The target was the bacterial CRISPR-associated endoribonuclease Cas2.

Target sequence: MPMTVVVTRDVADRYRGFLASVMPEVAPGVYVSPEVSRAVRERIWTVLSDWWATMPGGSVVMSWRDGTSAGGLGLAMLGTPPVELADLDGVLVVRRKASTPPVL

Starting nanobody, numbered sequentially rather than by an antibody scheme: EVQLVESGGGLVQPGGSLRLSCAASGVTFRPYIMGWFRQAPGKGREFVATHSTISSDGRTNYADSVKGRFTISRDNAGNSVYLQMNSLRAEDTAVYYCLFIAISEDDTRATYQYWGQGTQVTVSS

Co-folded model of the target and the binder:
């Protein structure tokens, strides 16, 4: 099965408790598993999205290997600010968020 | 039509024990997740413990505040989950909710997340 990674930041406790139940928490807020099927991954994302509708806050990023996408990356995100991801020689890197000053 | 029925709440003195039960009916699918959350007055619903059968051996996880004191378990023959609560403290006072998430590759269904009605646990002298 393809590897699935979820990274959370500053989310309500219920998100981390749920994710820890379905994926190993390898660091605070970081969940990784090779045992999540496509159907289960989609259900996980649906739960997170439904909770987000009533309890937003922080950010959640889910990524997986997607053989049908250019670059092989499946990606889903909740929260702000969105970042751009780039593939640099097989390493995912974060493109500097558009330094739009948060002074507004 | 999945229904969750919680039981086992009540009043207990500090240091005491309670066992909560959650029975799910109408469940025919695997894999699934069952767990316990709690809500104290004026607070949001807090994670307590989960048990998942998505992994081959099952997986349990606990909130840091209850590790070593609470144990989640399930009935081998059915869709019941339990929470054994030992060494109870005043801060464990809350309404405890059972959560069940149904995941089925055959079922393209609308409802996949179910909560029980809650059972009150009060830890007080």
């Amino acid at each position: 099965m393809p590897m699935t990674v979820v990274v959370t930041r500053d989310v309500a406790d219920r998100y981390r408790g749920f994710l820890a139940s379905v994926m190993p928490e390898v660091a605070p807020g970081v969940y990784v598993s090779p045992e999540v099927s496509r159907a289960v991954r989609e259900r996980i994302w649906t739960v997170l999205s439904d909770w987000w509708a009533t309890m937003p806050g922080g950010s959640v990023v889910m990524s997986w290997r997607d053989g049908t996408s250019a670059g092989g990356l499946g990606l889903a995100m909740l929260g702000t600010p969105p970042v751009e991801l780039a593939d640099l020689d097989g390493v995912l890197v974060v493109r500097r968020k558009a330094s739009t000053p948060p002074v507004l | 039509e999945v229904q969750l029925v919680e039981s086992g709440g009540g009043l207990v003195q500090p240091g005491g024990s309670l066992r909560l039960s959650c029975a799910a009916s109408g469940v025919t699918f695997r894999p699934y997740i069952m767990g316990w959350f709690r809500q104290a007055p004026g607070k949001g619903r807090e994670f307590v413990a989960t048990h998942s059968t998505i992994s081959s051996d099952g997986r349990t996880n606990y909130a840091d505040s209850v590790k070593g004191r609470f144990t989640i378990s399930r009935d081998n023959a059915g869709n019941s989950v339990y929470l054994q609560m030992n060494s109870l403290r005043a801060e464990d006072t809350a309404v405890y909710y059972c959560l069940f998430i149904a995941i089925s590759e055959d079922d393209t269904r609308a409802t996949y997340q179910y909560w029980g009605q809650g059972t009150q646990v009060t830890v007080s002298s």

All structures and binding outcomes here were predicted by computation, and none came from an experiment.

## Design 1: E105A

With E105A in CDR3, predicted binding was improved. The binder's Glu105 had only grazed the target's Ser37 and Ala39, and alanine kept a light touch on Ala39. Elsewhere, hydrogen bonds appeared from binder Thr50 to target Ser21 and from the backbone of binder Ala102 to target Arg43. Removing a long, charged side chain that did little may have let the binder settle better. This design became the template, the running best on which further replacements were made.

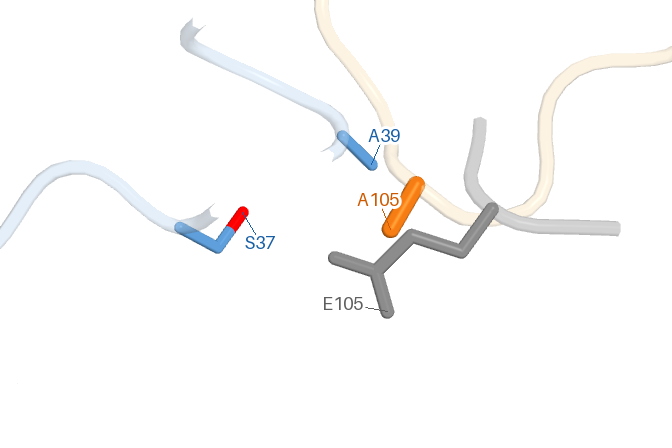
E105A near target Ser37 and Ala39, with the old side chain in gray, the new one in orange and target residues in blue. These views use one predicted model apiece and draw its polar contacts as dashes; the discussion ignores those that don't recur across predictions.

## Design 2: I103W

I103W, also in CDR3, was predicted to be strongly deleterious. Ile103 had rested against the target's Arg43, whereas the tryptophan variant gave no reliable model of the complex. The indole ring was probably too bulky for the space beside that helix.

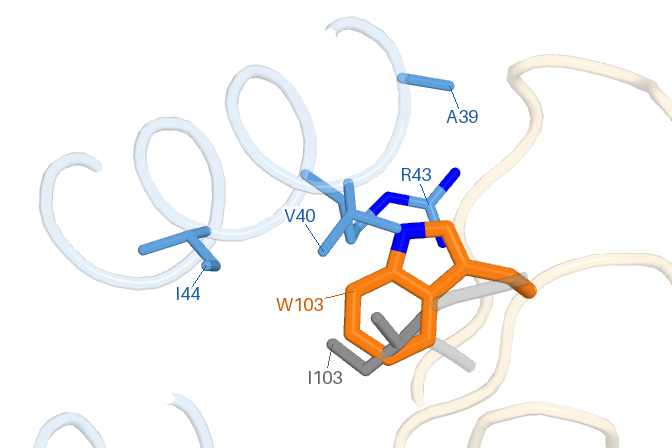
I103W overlaid on the template's pose, with target Ala39, Val40, Arg43 and Ile44.

## Design 3: R59G

The CDR2 replacement R59G sharply reduced predicted binding. Arg59 had lain against the target's Ala20 and Ser21, and with glycine the binder could not be placed with confidence. Losing the whole side chain presumably left that surface uncovered.

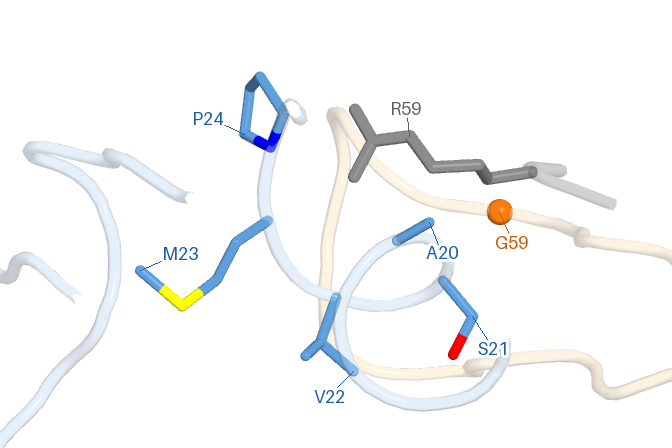
R59G beside the target stretch from Ala20 to Pro24.

## Design 4: S52Q

Predicted binding was greatly reduced by S52Q in CDR2. Ser52 had nestled against the target's Ser21 and hydrogen-bonded to its backbone. Glutamine can form hydrogen bonds too, but it was likely too long for such a close approach, and no dependable pose emerged.

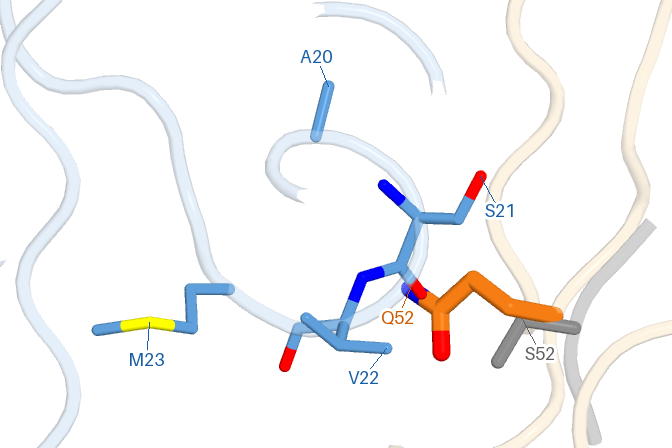
S52Q superimposed on the template's pose, near target Ser21 and Val22.

## Design 5: R59K

R59K in CDR2 was predicted to be highly deleterious. Lysine preserved the positive charge, yet the arginine's packing on target Ala20 and Ser21 gave way to an uncertain pose. Charge alone was evidently not enough, which suggested that the flat guanidinium group mattered as a packing surface.

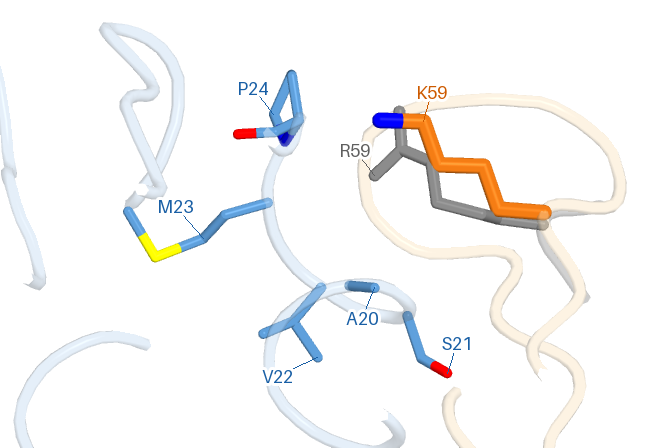
R59K placed on the template's pose, alongside target Ala20 to Pro24.

## Design 6: I54Q

For I54Q in CDR2, predicted binding was much reduced. Ile54 had made a hydrophobic contact with the target's Val22, and the glutamine variant had no convincing binding mode. A valine side chain offers an amide nothing to hydrogen-bond with, so the site appeared to need a nonpolar partner.

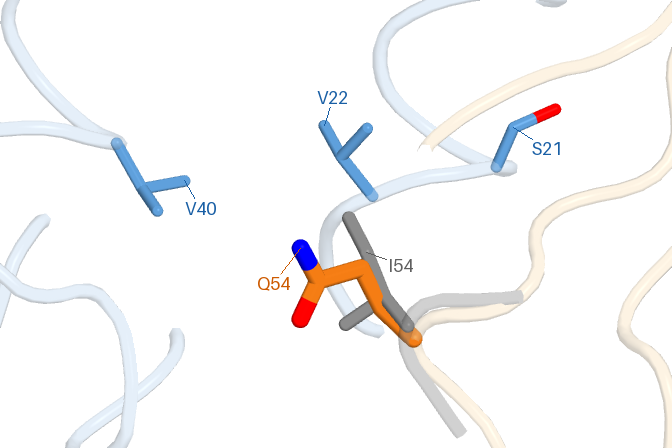
I54Q laid over the template's pose, with target Ser21, Val22 and Val40.

## Design 7: D107L

The CDR3 replacement D107L was predicted to be very deleterious. Asp107 had formed a salt bridge with the target's Arg43. Leucine has a similar branching shape but cannot pair with a charge, which may explain why the modelled complex became unreliable.

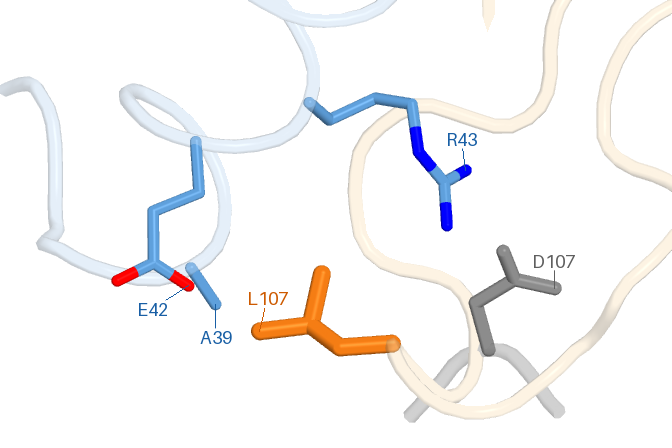
D107L overlaid on the template's pose, near target Ala39, Glu42 and Arg43.

## Design 8: R59F

With R59F in CDR2, predicted binding was essentially unchanged. Where arginine had touched the target's Ala20 and Ser21, phenylalanine lay on Ser21, Val22 and Pro24. An uncharged ring could stand in where lysine could not, supporting the idea that a broad, flat group counted for more than charge. With no clear gain, the template kept Arg59.

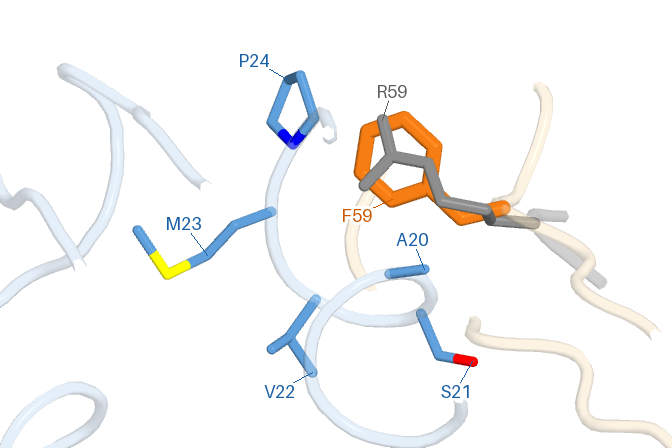
R59F next to target Ala20, Ser21, Val22, Met23 and Pro24.

## Design 9: I101D

I101D in CDR3 brought a large reduction in predicted binding. Ile101 had sat against a hydrophobic patch formed by the target's Phe18, Val47 and Trp51. No trustworthy pose was found with aspartate, plausibly because stripping water from a carboxylate is costly when there is no positive partner to compensate.

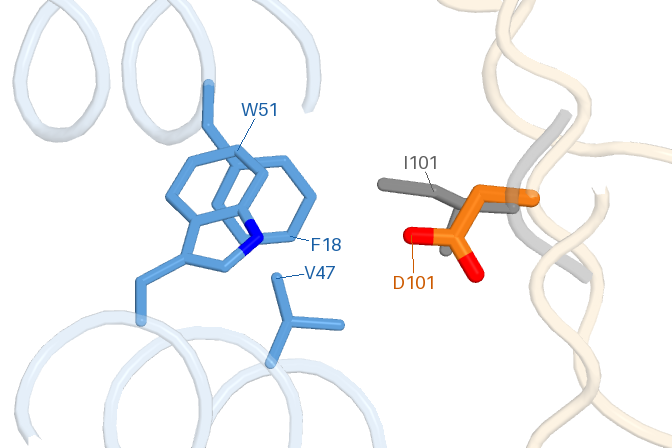
I101D superimposed on the template's pose, with target Phe18, Val47 and Trp51.

## Design 10: R59I

R59I in CDR2 was predicted to be markedly deleterious. The binder no longer had a well-defined position, so nothing could be identified in place of the arginine's contacts with target Ala20 and Ser21. Hydrophobicity alone did not seem sufficient either. Isoleucine is short and branched, without the reach or flat face shared by arginine and phenylalanine.

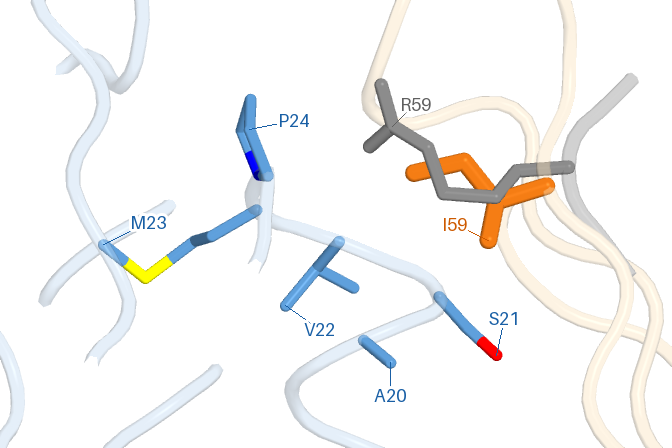
R59I placed on the template's pose, beside target Ala20 to Pro24.

## Design 11: A102G

Predicted binding was heavily reduced with A102G in CDR3. Ala102 had hydrogen-bonded to the target's Arg43 through its backbone, which glycine could in principle also do, so the contacts did not explain why the pose became uncertain. Perhaps the added flexibility disturbed the shape of the loop.

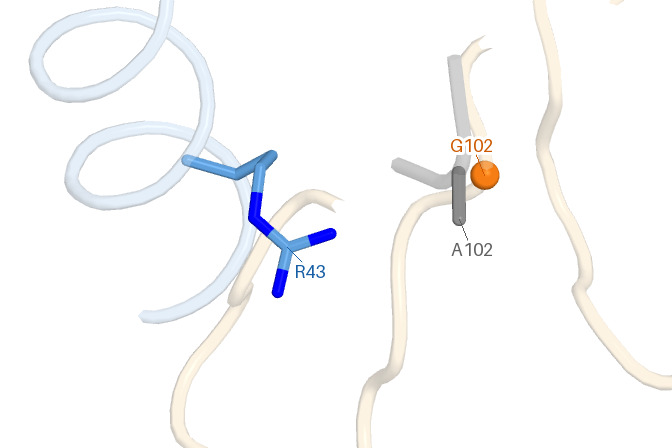
A102G laid over the template's pose, near target Arg43.

## Design 12: T50P

T50P in CDR2 was predicted to be severely deleterious. Thr50 had hydrogen-bonded to the target's Ser21, and the proline variant yielded no credible complex. Proline lacks both the hydroxyl and a backbone NH, so it may have distorted the binder's strand as well as removing that bond.

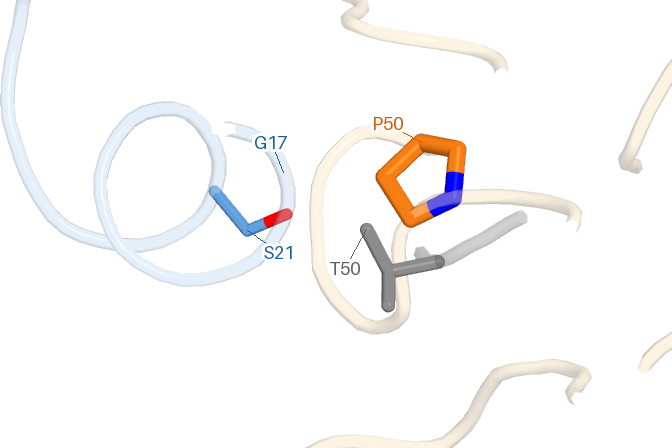
T50P overlaid on the template's pose, with target Gly17 and Ser21.

## Design 13: Q113W

Making Q113W in CDR3 reduced predicted binding substantially. Gln113 had formed a hydrogen bond with the target's Trp51. Pairing two tryptophans might look attractive, but no stable placement was predicted. The rigid ring probably could not reproduce the amide's bond, and may have crowded the site.

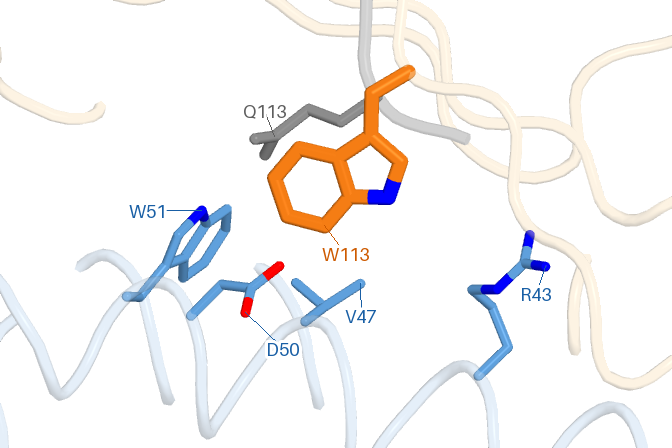
Q113W superimposed on the template's pose, near target Arg43, Val47, Asp50 and Trp51.

## Design 14: I33M

The CDR1 replacement I33M was predicted to be strongly deleterious. Ile33 had fitted against the target's Phe18 and Val22, while methionine left the binding mode in doubt. Both are hydrophobic, so the likelier cause was shape, with a flexible, unbranched chain filling the space less well than compact isoleucine.

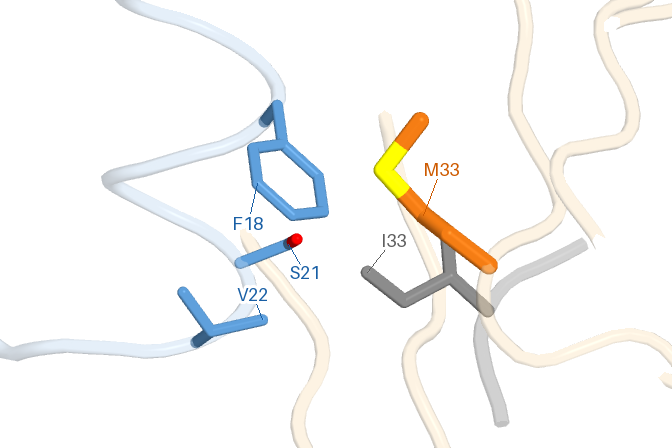
I33M beside target Phe18, Ser21 and Val22.

## Design 15: I103L

Predicted binding was improved by I103L in CDR3. Isoleucine had leaned on the target's Arg43, whereas leucine packed against the target's Val22. Moving the branch one carbon outward apparently let a side chain of the same size reach a nonpolar partner, without tryptophan's bulk. This became the template, carrying E105A and I103L.

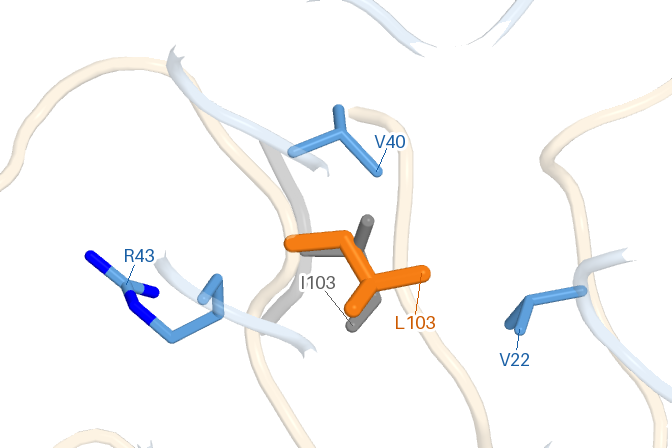
I103L with target Val22, Val40 and Arg43.

## Design 16: D107E

D107E in CDR3 was predicted to be about neutral. In this template Asp107 no longer held a persistent contact with the target, and glutamate made none either. Keeping the charge was tolerated here, although the earlier leucine test used a template that still had the salt bridge, so the two were not directly comparable. Asp107 stayed.

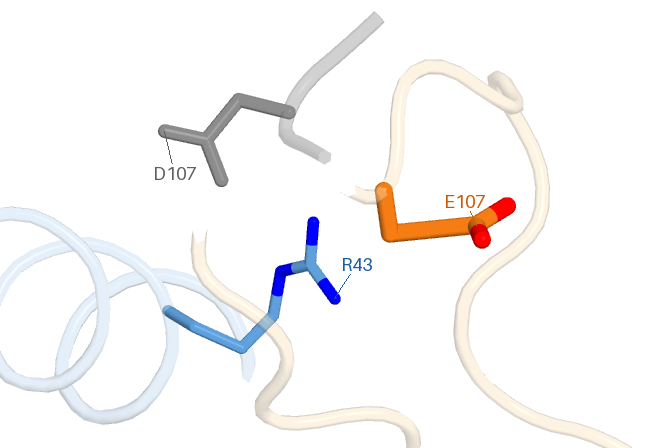
D107E near target Arg43, with the earlier binder overlaid on the new pose.

## Design 17: S52D

With S52D in CDR2, predicted binding was drastically reduced. Ser52 had still been touching the target's Ser21 and bonding to its backbone, and aspartate gave no secure pose. Together with the glutamine result, this suggested a tight site suited to a small hydroxyl side chain. Aspartate also adds charge and cannot normally donate a hydrogen bond.

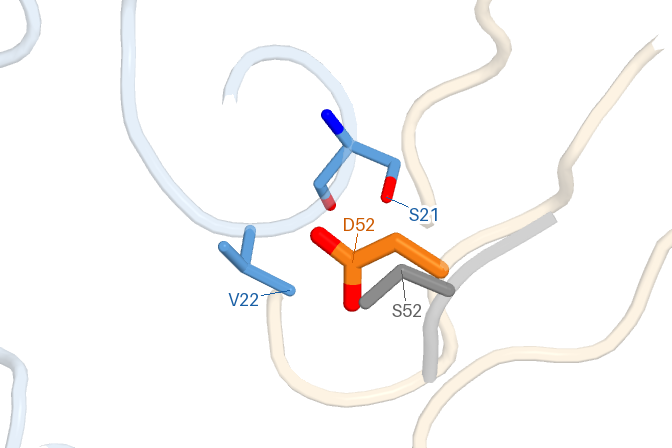
S52D placed on the template's pose, with target Ser21 and Val22.

## Design 18: S104D

The CDR3 replacement S104D was predicted to be beneficial. Ser104 had only brushed the target's Arg43, while Asp104 hydrogen-bonded to it through the binder's backbone. The neighboring binder residue, Ala105, gained a backbone-to-backbone hydrogen bond with target Ala39 and packed against target Glu42 and Arg43. The negative charge may have helped draw the loop toward the arginine, but the visible gain was closer seating on the helix rather than a salt bridge from Asp104. S104D joined E105A and I103L in the template.

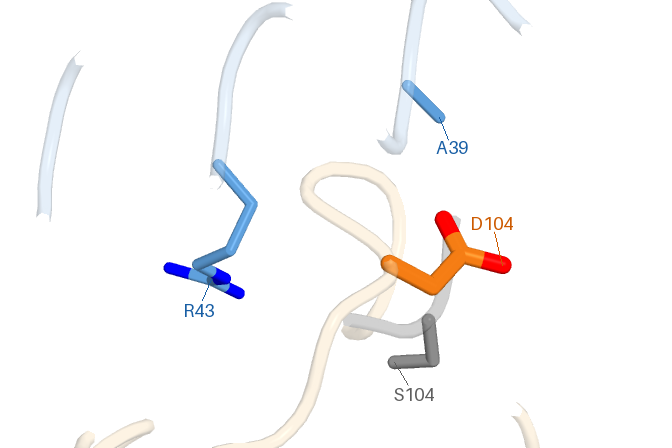
S104D beside target Ala39 and Arg43.

## Design 19: A105G

A105G in CDR3 reduced predicted binding. Ala105 had bonded to the backbone of target Ala39 and packed on Ala39, Glu42 and Arg43, whereas glycine only skimmed Ala39 and Arg43.

Other contacts shifted too. Binder Asp104 traded its backbone hydrogen bond to target Arg43 for a salt bridge, and binder Asp106 gained a backbone bond to Arg43 but lost its salt bridge with target Arg38. Binder Leu103 left target Val22, and binder Arg109 came close to the like-charged Arg43. Alanine's methyl group and more restricted backbone probably held the loop in a better position, so Ala105 was retained.

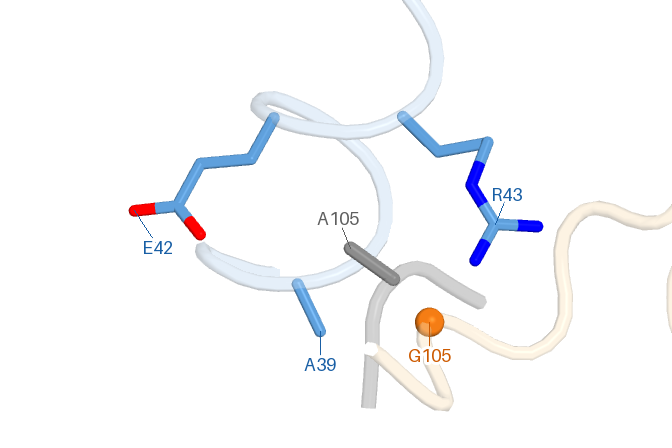
A105G near target Ala39, Glu42 and Arg43.

## The best design

Design 18 was the best overall, combining I103L, S104D and E105A in adjacent CDR3 positions. Its predicted binding was greatly improved over the starting nanobody, although confidence in the modelled interface was only moderate.

Final sequence: EVQLVESGGGLVQPGGSLRLSCAASGVTFRPYIMGWFRQAPGKGREFVATHSTISSDGRTNYADSVKGRFTISRDNAGNSVYLQMNSLRAEDTAVYYCLFIALDADDTRATYQYWGQGTQVTVSS

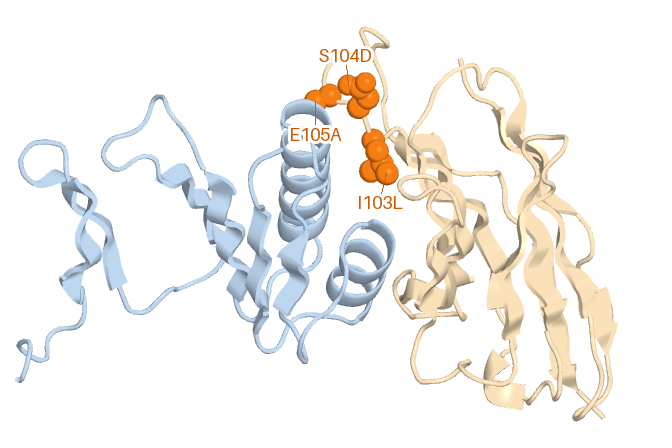
The whole final complex, with the target in pale blue, the binder in pale orange and side chains that differ from the start as orange spheres.

## What the predictions favored against this target

The predictions favored well-fitted aliphatic side chains over the target's hydrophobic surface. Binder Ile33 and Leu103 covered Phe18 and Val22, Ile54 met Val22, and Ile101 lay on Phe18 and Val47. Around target Ser21, they favored small hydroxyl residues at binder positions 50 and 52, and a large, flat group at 59, either arginine or phenylalanine.

Along the target helix bearing Arg43, they favored a closely seated CDR3, with alanine at 102 and 105 and aspartate at 104, all making backbone hydrogen bonds. An acidic residue remained the safer choice at binder position 107, and binder Gln113 supplied a hydrogen bond to target Trp51.

Some contacts in the final model were never tested by replacement. Binder Asp106 paired with target Arg38, and binder Tyr112 lay along target Arg43, Thr46 and Val47 while bonding to Asp50. The binder's framework residues Phe37, Arg45, Phe47 and Asn61 also met the target, mainly between Asp13 and Ala20.

The choices to avoid in the binder, according to these predictions, were polar or charged side chains at 54 and 101, tryptophan at 103 or 113, larger residues at 52, proline at 50 and glycine at 59, 102 or 105. Even the conservative-looking I33M and R59K were disfavored, suggesting that shape mattered here as much as chemical class.